# Minibinder mutations against orotidine 5'-phosphate decarboxylase

An aspartate stands out among the alanines and isoleucines of a mostly helical patch on orotidine 5'-phosphate decarboxylase from an unclassified Candidatus Hydrogenedentes. This patch is the target of a 76-residue minibinder, which faces it with helices 2 and 3 and the loop before helix 2.

Target sequence: MKIELKDKLIPALDLNDPAEARKIMRNLIPLVSTFKIGPVLFIREGRCFVEESIEDGAKIFLDLKLHDIPNTVEHAVRSAVSIGINFLTVHASGGKDMIKAAVNGAEGRCKILAVTLLTSLSQLSQKEIFGSSISTEARVAALADIAISGGADGVVSSPLEAKFLSSILPSNSLIVTPGIRVCKEVSDTKDDQSRTADAVTAVKNGATHIVVGRPILRAHDPVEEVRKILSELREAE

Starting binder: SLYSREERRRMLKRILREYAGLDPEAQEAIVRLYERQGLNEEESVRFFAKVLDAAGVSEEEIRRAEAILREIFAGL

Computed backbone of the complex, before any changes:
Amino acid sequence: MKIELKDKLIPALDLNDPAEARKIMRNLIPLVSTFKIGPVLFIREGRCFVEESIEDGAKIFLDLKLHDIPNTVEHAVRSAVSIGINFLTVHASGGKDMIKAAVNGAEGRCKILAVTLLTSLSQLSQKEIFGSSISTEARVAALADIAISGGADGVVSSPLEAKFLSSILPSNSLIVTPGIRVCKEVSDTKDDQSRTADAVTAVKNGATHIVVGRPILRAHDPVEEVRKILSELREAE
Amino acid sequence: SLYSREERRRMLKRILREYAGLDPEAQEAIVRLYERQGLNEEESVRFFAKVLDAAGVSEEEIRRAEAILREIFAGL
């Protein structure tokens, strides 16, 4: 399946100011099709911001990471679909029945993406949460198995797991990776505190979509930053 | 095929353990994902070869594993 570059790059509108988020989005619509709206902006603005964004011509990735009993998730997904959004996240750790309920609620009108591991979780945090020390590969594979068995259209995971996920998932599965860096990193931290990759590496490793937040939002010129990322991806084709 | 489903699962898990060092939980999850996909003989060999590659197994060792994989899937 071929996914156009304008559909692969998803700017994340992780801003508190809805007017600034809308301005950036409107300037980027000529270059990319889809924008991610997370819980901060959604809790602040509700469905109105999403509806206005759709009216402006944007496709919407609503990144709420739903995690509840199956009946609740199904109804929440039906509500999200009624707004007209295109992608919606749920947690794979909610289990097969919850994911099946989400897929049923979507009725084929939006893609259900299952989050495997949050990019912020260390091995120590995973042990504290899950009570076991199994490898990251084992946990990601188990969560991917749950996602596929529930009928999810794809997964969200760290770009560092993209190659592994690409090897074990059906060929038509979406692999959506946040945690993309686009500038020279200045960091005092070790690799185990940052799970990032550049855009070209993520796509070459099998990511079908990349989610980019702060590198775009904090760029001097977000439009030029998006053009640069798209140019790098095109040259790597 | 010369092998039952359960025999194939055991042999596949052994390959994942011995070549890639994957723990039992990863082995089980990968085999379950594989089985959901309904792959033919050639696709099945490629699936596990790709998993070994993603795990960092050398091309030489992957070729050796492929010979075993072809035997496992013969007549699938």
């Amino acid at each position: 399946m071929k996914i156009e570059l304008k559909d692969k790059l998803i700017p994340a509108l992780d801003l508190n100011d809805p007017a600034e988020a809308r301005k950036i989005m409107r300037n980027l619509i000529p270059l990319v099709s889809t924008f991610k709206i997370g819980p901060v902006l959604f809790i602040r603005e509700g469905r109105c911001f999403v509806e206005e964004s759709i009216e402006d011509g944007a496709k919407i990735f609503l990144d709420l990471k739903l995690h509840d009993i199956p009946n609740t998730v199904e109804h929440a997904v039906r509500s999200a679909v009624s707004i007209g959004i295109n992608f919606l996240t749920v947690h794979a750790s909610g289990g097969k029945d919850m994911i099946k309920a989400a897929v049923n609620g979507a009725e084929g009108r939006c893609k259900i993406l299952a989050v495997t591991l949050l990019t912020s979780l260390s091995q120590l945090s995973q042990k504290e949460i899950f009570g076991s020390s199994i490898s990251t590969e084992a946990r990601v594979a188990a969560l991917a198995d749950i996602a596929i068995s529930g009928g999810a259209d794809g997964v969200v995971s760290s770009p560092l797991e993209a190659k592994f996920l690409s090897s074990i998932l059906p060929s038509n599965s979406l692999i959506v990776t946040p945690g993309i860096r686009v500038c020279k990193e200045v960091s005092d931290t070790k690799d185990d505190q940052s799970r990032t990759a550049d855009a070209v590496t993520a796509v070459k490793n099998g990511a079908t979509h990349i989610v980019v937040g702060r590198p775009i939002l904090r760029a001097h010129d977000p439009v030029e930053e998006v053009r640069k990322i798209l140019s790098e991806l095109r040259e790597a084709e | 095929s010369l092998y039952s489903r359960e025999e194939r699962r055991r042999m596949l898990k052994r390959i994942l353990r011995e070549y890639a060092g994957l723990d039992p939980e990863a082995q089980e999850a990968i085999v379950r994902l594989y089985e959901r996909q309904g792959l033919n003989e050639e696709e099945s060999v490629r699936f596990f070869a790709k998993v070994l590659d993603a795990a960092g197994v050398s091309e030489e060792e992957i070729r050796r594993a492929e010979a075993i994989l072809r035997e496992i899937f013969a007549g699938l």

All structures and binding outcomes here are predictions, with no affinity measurements behind them. Each design is compared with the parent, the best sequence up to that point. Mutations are always in the binder, and residues numbered above 76, including that aspartate, Asp145, belong to the target.

## A26E

A26E is expected to reduce affinity sharply. In the parent, Ala26 of helix 2 rests against the target's Ala138. Glutamate keeps that contact but also reaches Glu137, so the likely cost is a larger, negative side chain beside another acid.

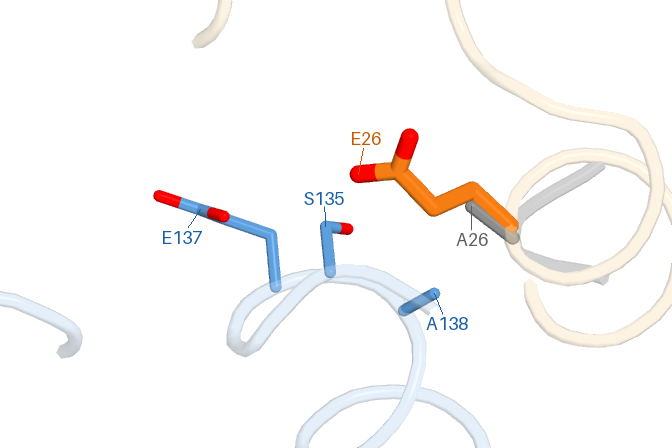
A26E beside target Ser135, Glu137 and Ala138, with the old side chain gray, the new one orange and the target's residues blue. Each close-up shows one of several predicted models, with close polar atoms joined by dashes; some don't hold up in repeat predictions, and the text doesn't count them.

## E25V/L33N/Q37V/A54F

E25V/L33N/Q37V/A54F is a much poorer predicted binder. It cannot be placed reliably, so only the parent's contacts offer clues. There, Leu33 of helix 2 nestles among target Ala144, Asp145, Ile148 and Ile168, and Gln37 hydrogen-bonds to the Ile168 backbone, while Glu25 meets Ile134 and Ala54 meets Lys163. Polar asparagine seems ill suited to leucine's place, and a valine side chain cannot hydrogen-bond, but no mutation is isolated.

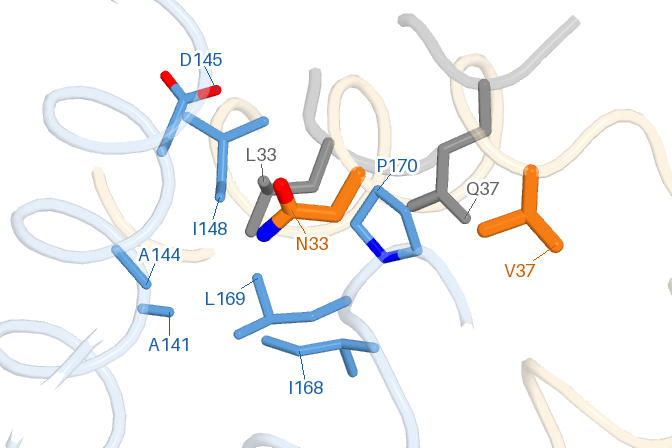
L33N and Q37V with target Ala144, Asp145, Ile148, Ile168 and Pro170.

## R32G/L33V/R36I/A54R

With R32G/L33V/R36I/A54R, predicted affinity falls steeply, and no dependable complex emerges. The parent's Arg32 and Arg36, a turn apart on helix 2, form salt bridges with target Asp145. This design removes those charges, shortens Leu33 and puts an arginine where Ala54 faces the positive Lys163. Any of these could contribute.

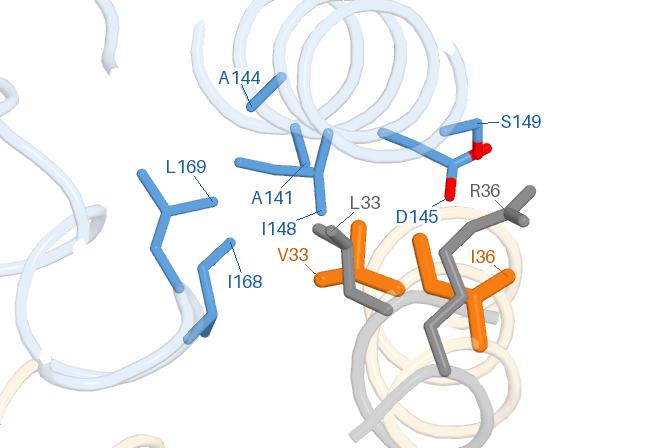
L33V and R36I with target Asp145, Ile148, Ser149 and Ile168.

## R36D

R36D is expected to reduce affinity. Arg36 pairs with target Asp145 and lies against Ser149, whereas aspartate brings a negative charge close to Asp145. Binder Leu33 also loses touch with Ala144. Turning attraction into repulsion is the simplest explanation.

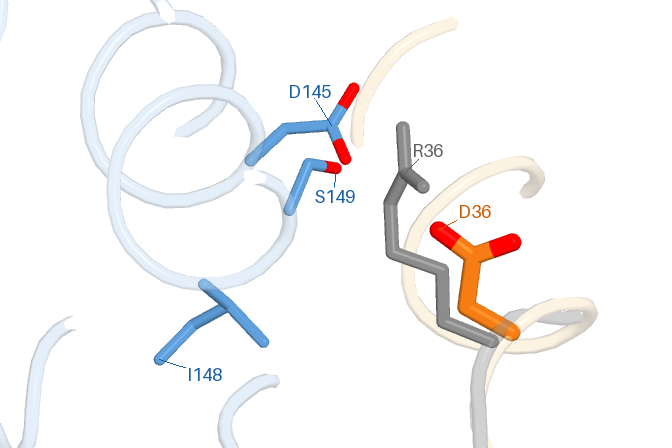
R36D with target Asp145, Ile148 and Ser149.

## R36N/Q37V

R36N/Q37V gives a far poorer predicted binder, whose position on the target is uncertain. Neutral asparagine cannot replace the salt bridge to Asp145, nor valine the hydrogen bond to the Ile168 backbone. Together they probably leave this end of helix 2 poorly anchored.

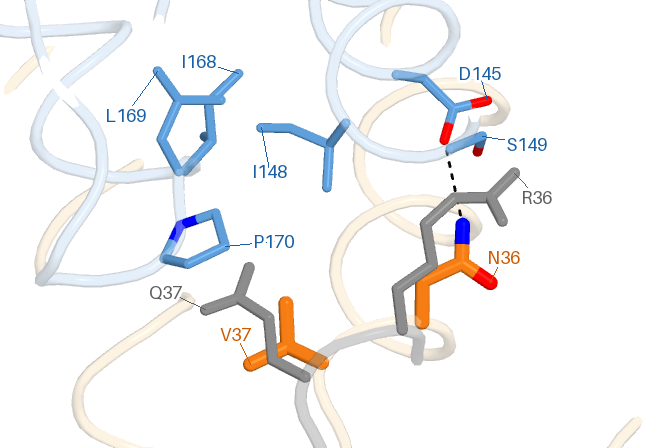
R36N and Q37V with target Asp145, Ser149, Ile168 and Pro170.

## F47I

The F47I design is a poorer predicted binder. Both side chains at this helix 3 position touch target Ile168, and binder Val51 even gains a contact with it. The contacts do not explain the loss.

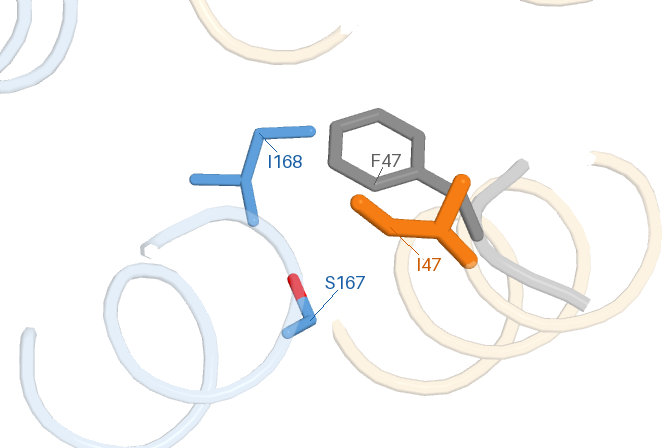
F47I with target Ser167 and Ile168.

## L22H/A26Y/Q37W/A54S

L22H/A26Y/Q37W/A54S is expected to reduce affinity greatly, and its binding mode is unresolved. In the parent, Leu22 only grazes target Glu137 and Ala54 sits against Lys163. Tyrosine may be too large for Ala26's place beside Ala138, and tryptophan is unlikely to reproduce Gln37's hydrogen bond, though these effects cannot be separated.

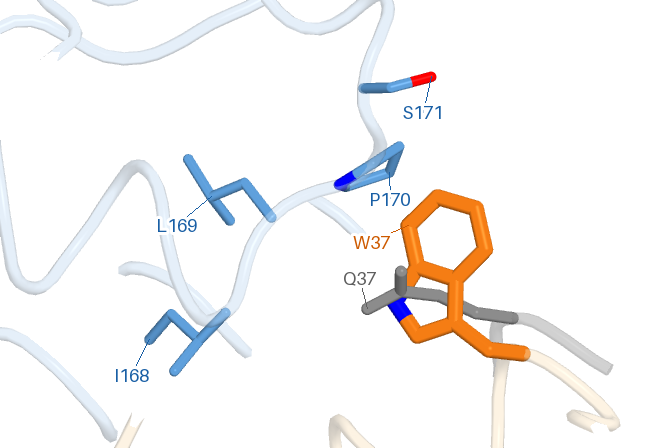
Q37W with target Ile168, Leu169, Pro170 and Ser171.

## R36Y/F47L/D53A/A54G

A much poorer predicted binder results from R36Y/F47L/D53A/A54G, with no trustworthy placement. The mutations remove the charges that pair Arg36 with target Asp145 and Asp53 with target Lys163, and shrink the side chain facing Ile168. Glycine may also loosen helix 3.

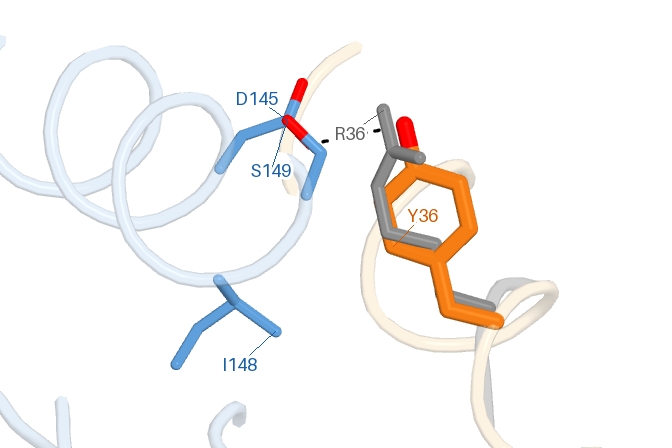
R36Y with target Asp145, Ile148 and Ser149.

## I30M/R32D/L33Y/R36K

I30M/R32D/L33Y/R36K is expected to reduce affinity severely, and the complex is too uncertain to show new contacts. The parent's Ile30 lies against target Phe164 and Ile168, and Leu33 shares the Ile168 surface. Reshaping this hydrophobic pair could spoil the fit, while Asp32 would probably repel Asp145 even though Lys36 stays positive.

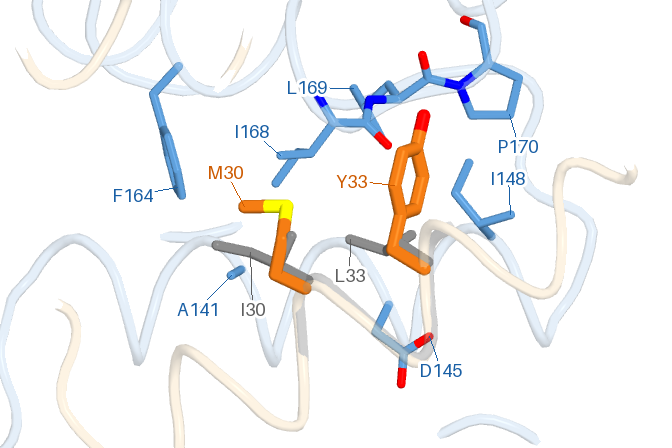
L33Y and I30M, overlaid on the parent's pose, with target Asp145, Ile148, Phe164 and Ile168.

## L22F

L22F is expected to enhance affinity. Where leucine in the binder's loop merely brushes target Glu137, phenylalanine settles against both Glu137 and Phe164. The larger ring plausibly extends the hydrophobic interface by reaching an aromatic partner. This design becomes the parent.

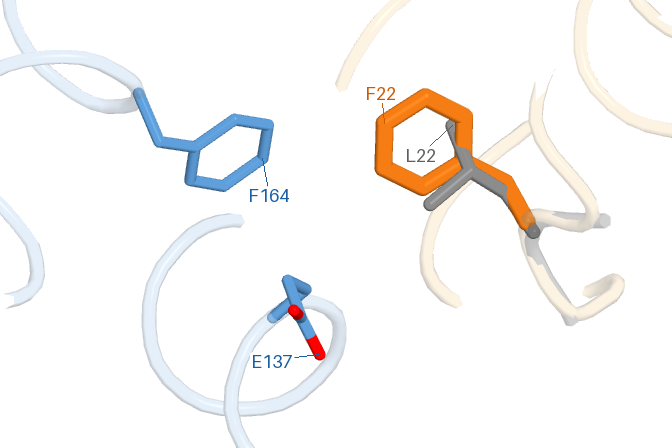
L22F with target Glu137 and Phe164.

## D23E/F47Q

D23E/F47Q is a better predicted binder. Asp23 already hydrogen-bonds to Ser135 in a target loop. The longer glutamate bonds to that serine's side chain and backbone and also lies along Ile134, Ser135 and Ala138. On helix 3, Gln47 trades phenylalanine's Ile168 contact for a hydrogen bond to the Ser167 backbone. Elsewhere, binder Val51 gains Ile168, and Leu33 exchanges Ala144 for Leu169. Either mutation could account for the gain, and both are carried forward.

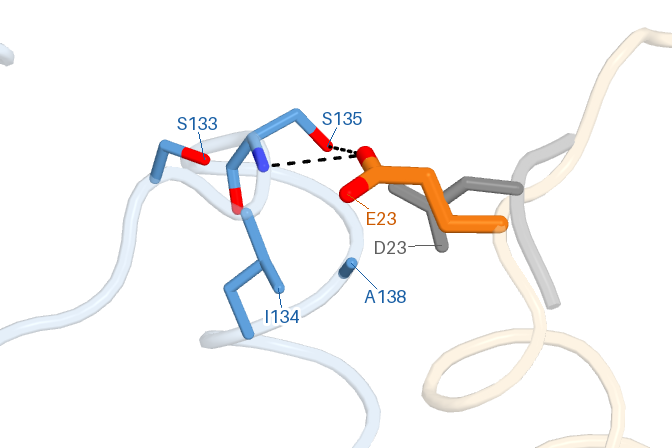
D23E with target Ser133, Ile134, Ser135 and Ala138.

## F22L/E23D/Q47F/K50R

F22L/E23D/Q47F/K50R, which amounts to the starting sequence plus K50R, is a far poorer predicted binder than the parent. Position 22 loses target Phe164, position 23 keeps its hydrogen bonds but loses its close packing, and position 47 returns from the Ser167 backbone to Ile168. Arg50 scarcely reaches Ser167, which Lys50 rests against. Undoing the earlier gains probably matters, but the share due to K50R is unknown.

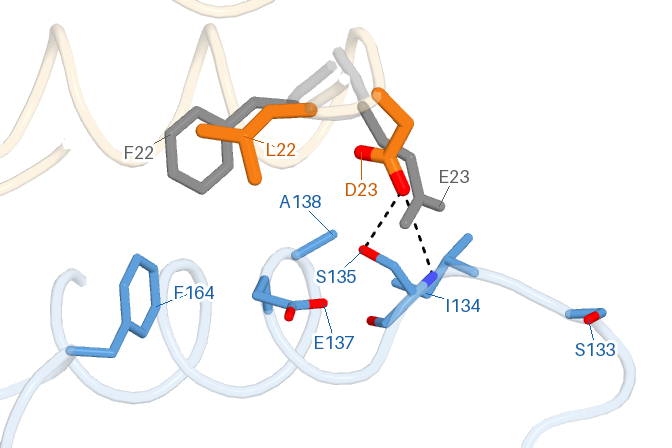
E23D and F22L with target Ile134, Ser135, Glu137 and Phe164.

## E25R/A26L

E25R/A26L is expected to reduce affinity substantially. Arg25 retains the contact with target Ile134, and Leu26 reaches beyond Ala138 to Glu137 and Phe164. However, binder Phe22 loses Glu137, Glu23 fits less closely against Ser135, and Leu33 loses Leu169. Taken with A26E, this suggests that a larger residue at 26 disturbs the fit, although E25R may contribute.

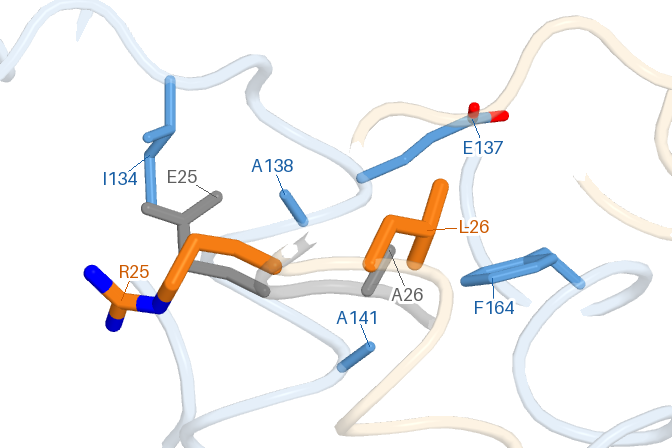
A26L and E25R with target Ile134, Glu137, Ala138 and Phe164.

## L33Y

L33Y alone makes a much poorer predicted binder, with no well-defined bound arrangement. The parent's Leu33 is surrounded by target Asp145, Ile148, Ile168 and Leu169. That hollow presumably cannot accommodate a rigid ring tipped with a hydroxyl.

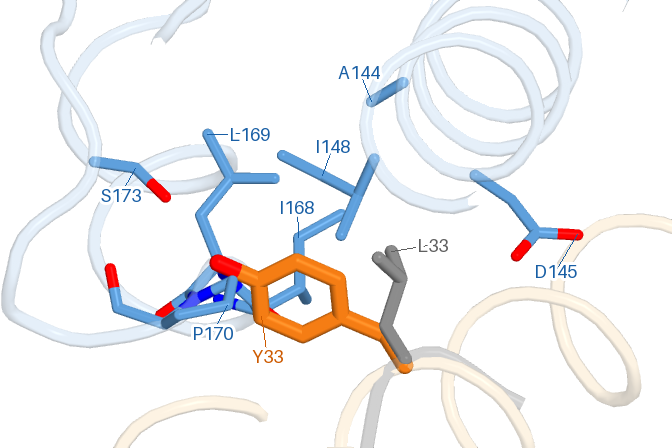
L33Y, overlaid on the parent's pose, with target Asp145, Ile148, Ile168 and Leu169.

## E23Q/L33H/Q37L/V51I

A large reduction in affinity is expected from E23Q/L33H/Q37L/V51I, and the design cannot be positioned with confidence. Histidine puts a polar ring in Leu33's place, and Leu37 lacks the amide that bonds to the target's Ile168 backbone. These are plausible causes, though the milder changes facing Ser135 (E23Q) and Ser167 and Ile168 (V51I) cannot be excluded.

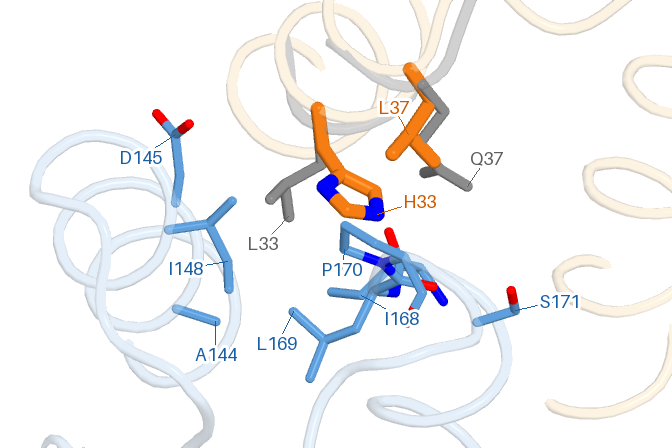
L33H and Q37L, overlaid on the parent's pose, with target Asp145, Ile148, Ile168 and Pro170.

## Y19F/Y34H/A55V/E60A

Y19F/Y34H/A55V/E60A is expected to enhance affinity. Val55 on helix 3 reaches target Phe164, whereas alanine has no lasting contact. Positions 19, 34 and 60, on helices 1, 2 and 4, do not consistently touch the target before or after. Added hydrophobic cover for Phe164 is a reasonable explanation, but A55V is not tested alone, and the others could act through the binder's fold. All four pass into the parent.

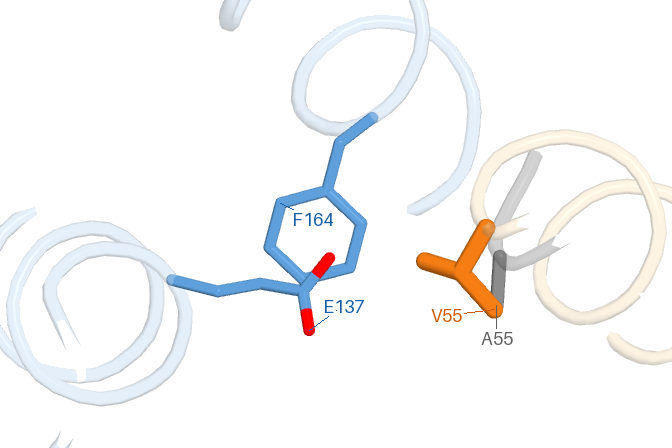
A55V with target Glu137 and Phe164.

## E23P

The E23P design is a far poorer predicted binder and finds no reliable seat on the target. Proline cannot supply Glu23's side-chain hydrogen bonding to Ser135 and is unlikely to match its reach along Ile134 and Ala138. Its restricted backbone may also distort the binder's loop. Glu23 stays.

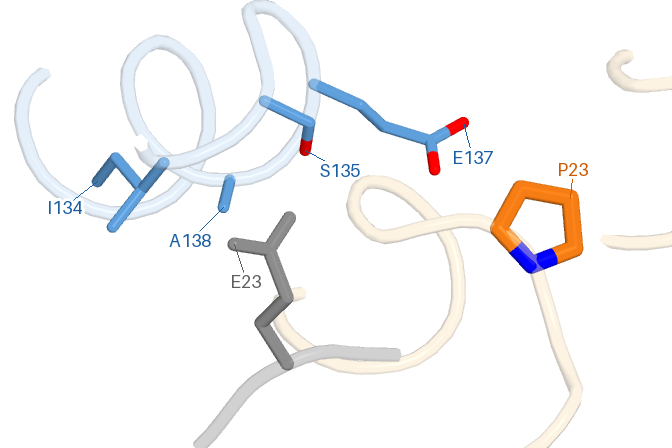
E23P, overlaid on the parent's pose, with target Ile134, Ser135, Glu137 and Ala138.

## Y19F/L22F/D23E/Y34H/F47Q/A55V/E60A

The best design overall combines these seven mutations and is a far better predicted binder than the start, with a confidently modelled interface.

Final sequence: SLYSREERRRMLKRILREFAGFEPEAQEAIVRLHERQGLNEEESVRQFAKVLDAVGVSEAEIRRAEAILREIFAGL

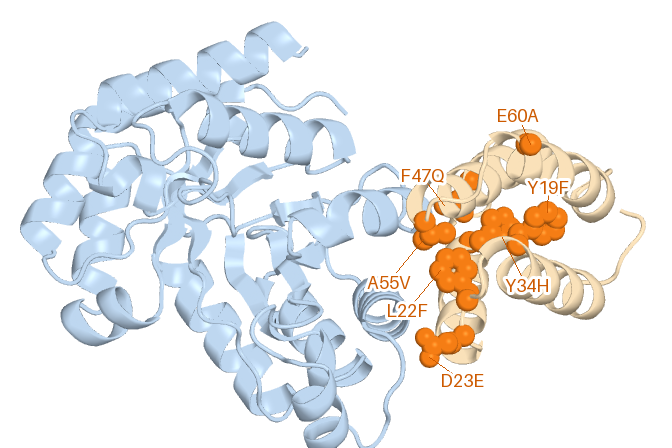
The final complex, with the target pale blue, the binder pale orange and the side chains that differ from the start as orange spheres.

## What this target wants from a binder

The predictions favor a hydrophobic center, with binder Ile30 and Leu33 covering target Ile168, Leu33 also meeting Ile148, and Phe22, Ile30 and Val55 gathered around Phe164. Small alanines at 26 and 29 lie against the target helix at Ala138 and Ala141.

Around that center, they favor complementary charges and long polar side chains. Binder Arg32 and Arg36 pair with Asp145, and Asp53 with Lys163. Glu23, Gln37 and Gln47 hydrogen-bond to the target backbone at Ser135, Ile168 and Ser167, respectively.

Single mutations argue against glutamate at 26, aspartate at 36, tyrosine at 33, proline at 23 and isoleucine in place of phenylalanine at 47. Less directly, the combined mutations suggest that predicted affinity also suffers from bulk at 26, a smaller or polar residue at 33, and loss of the glutamine at 37.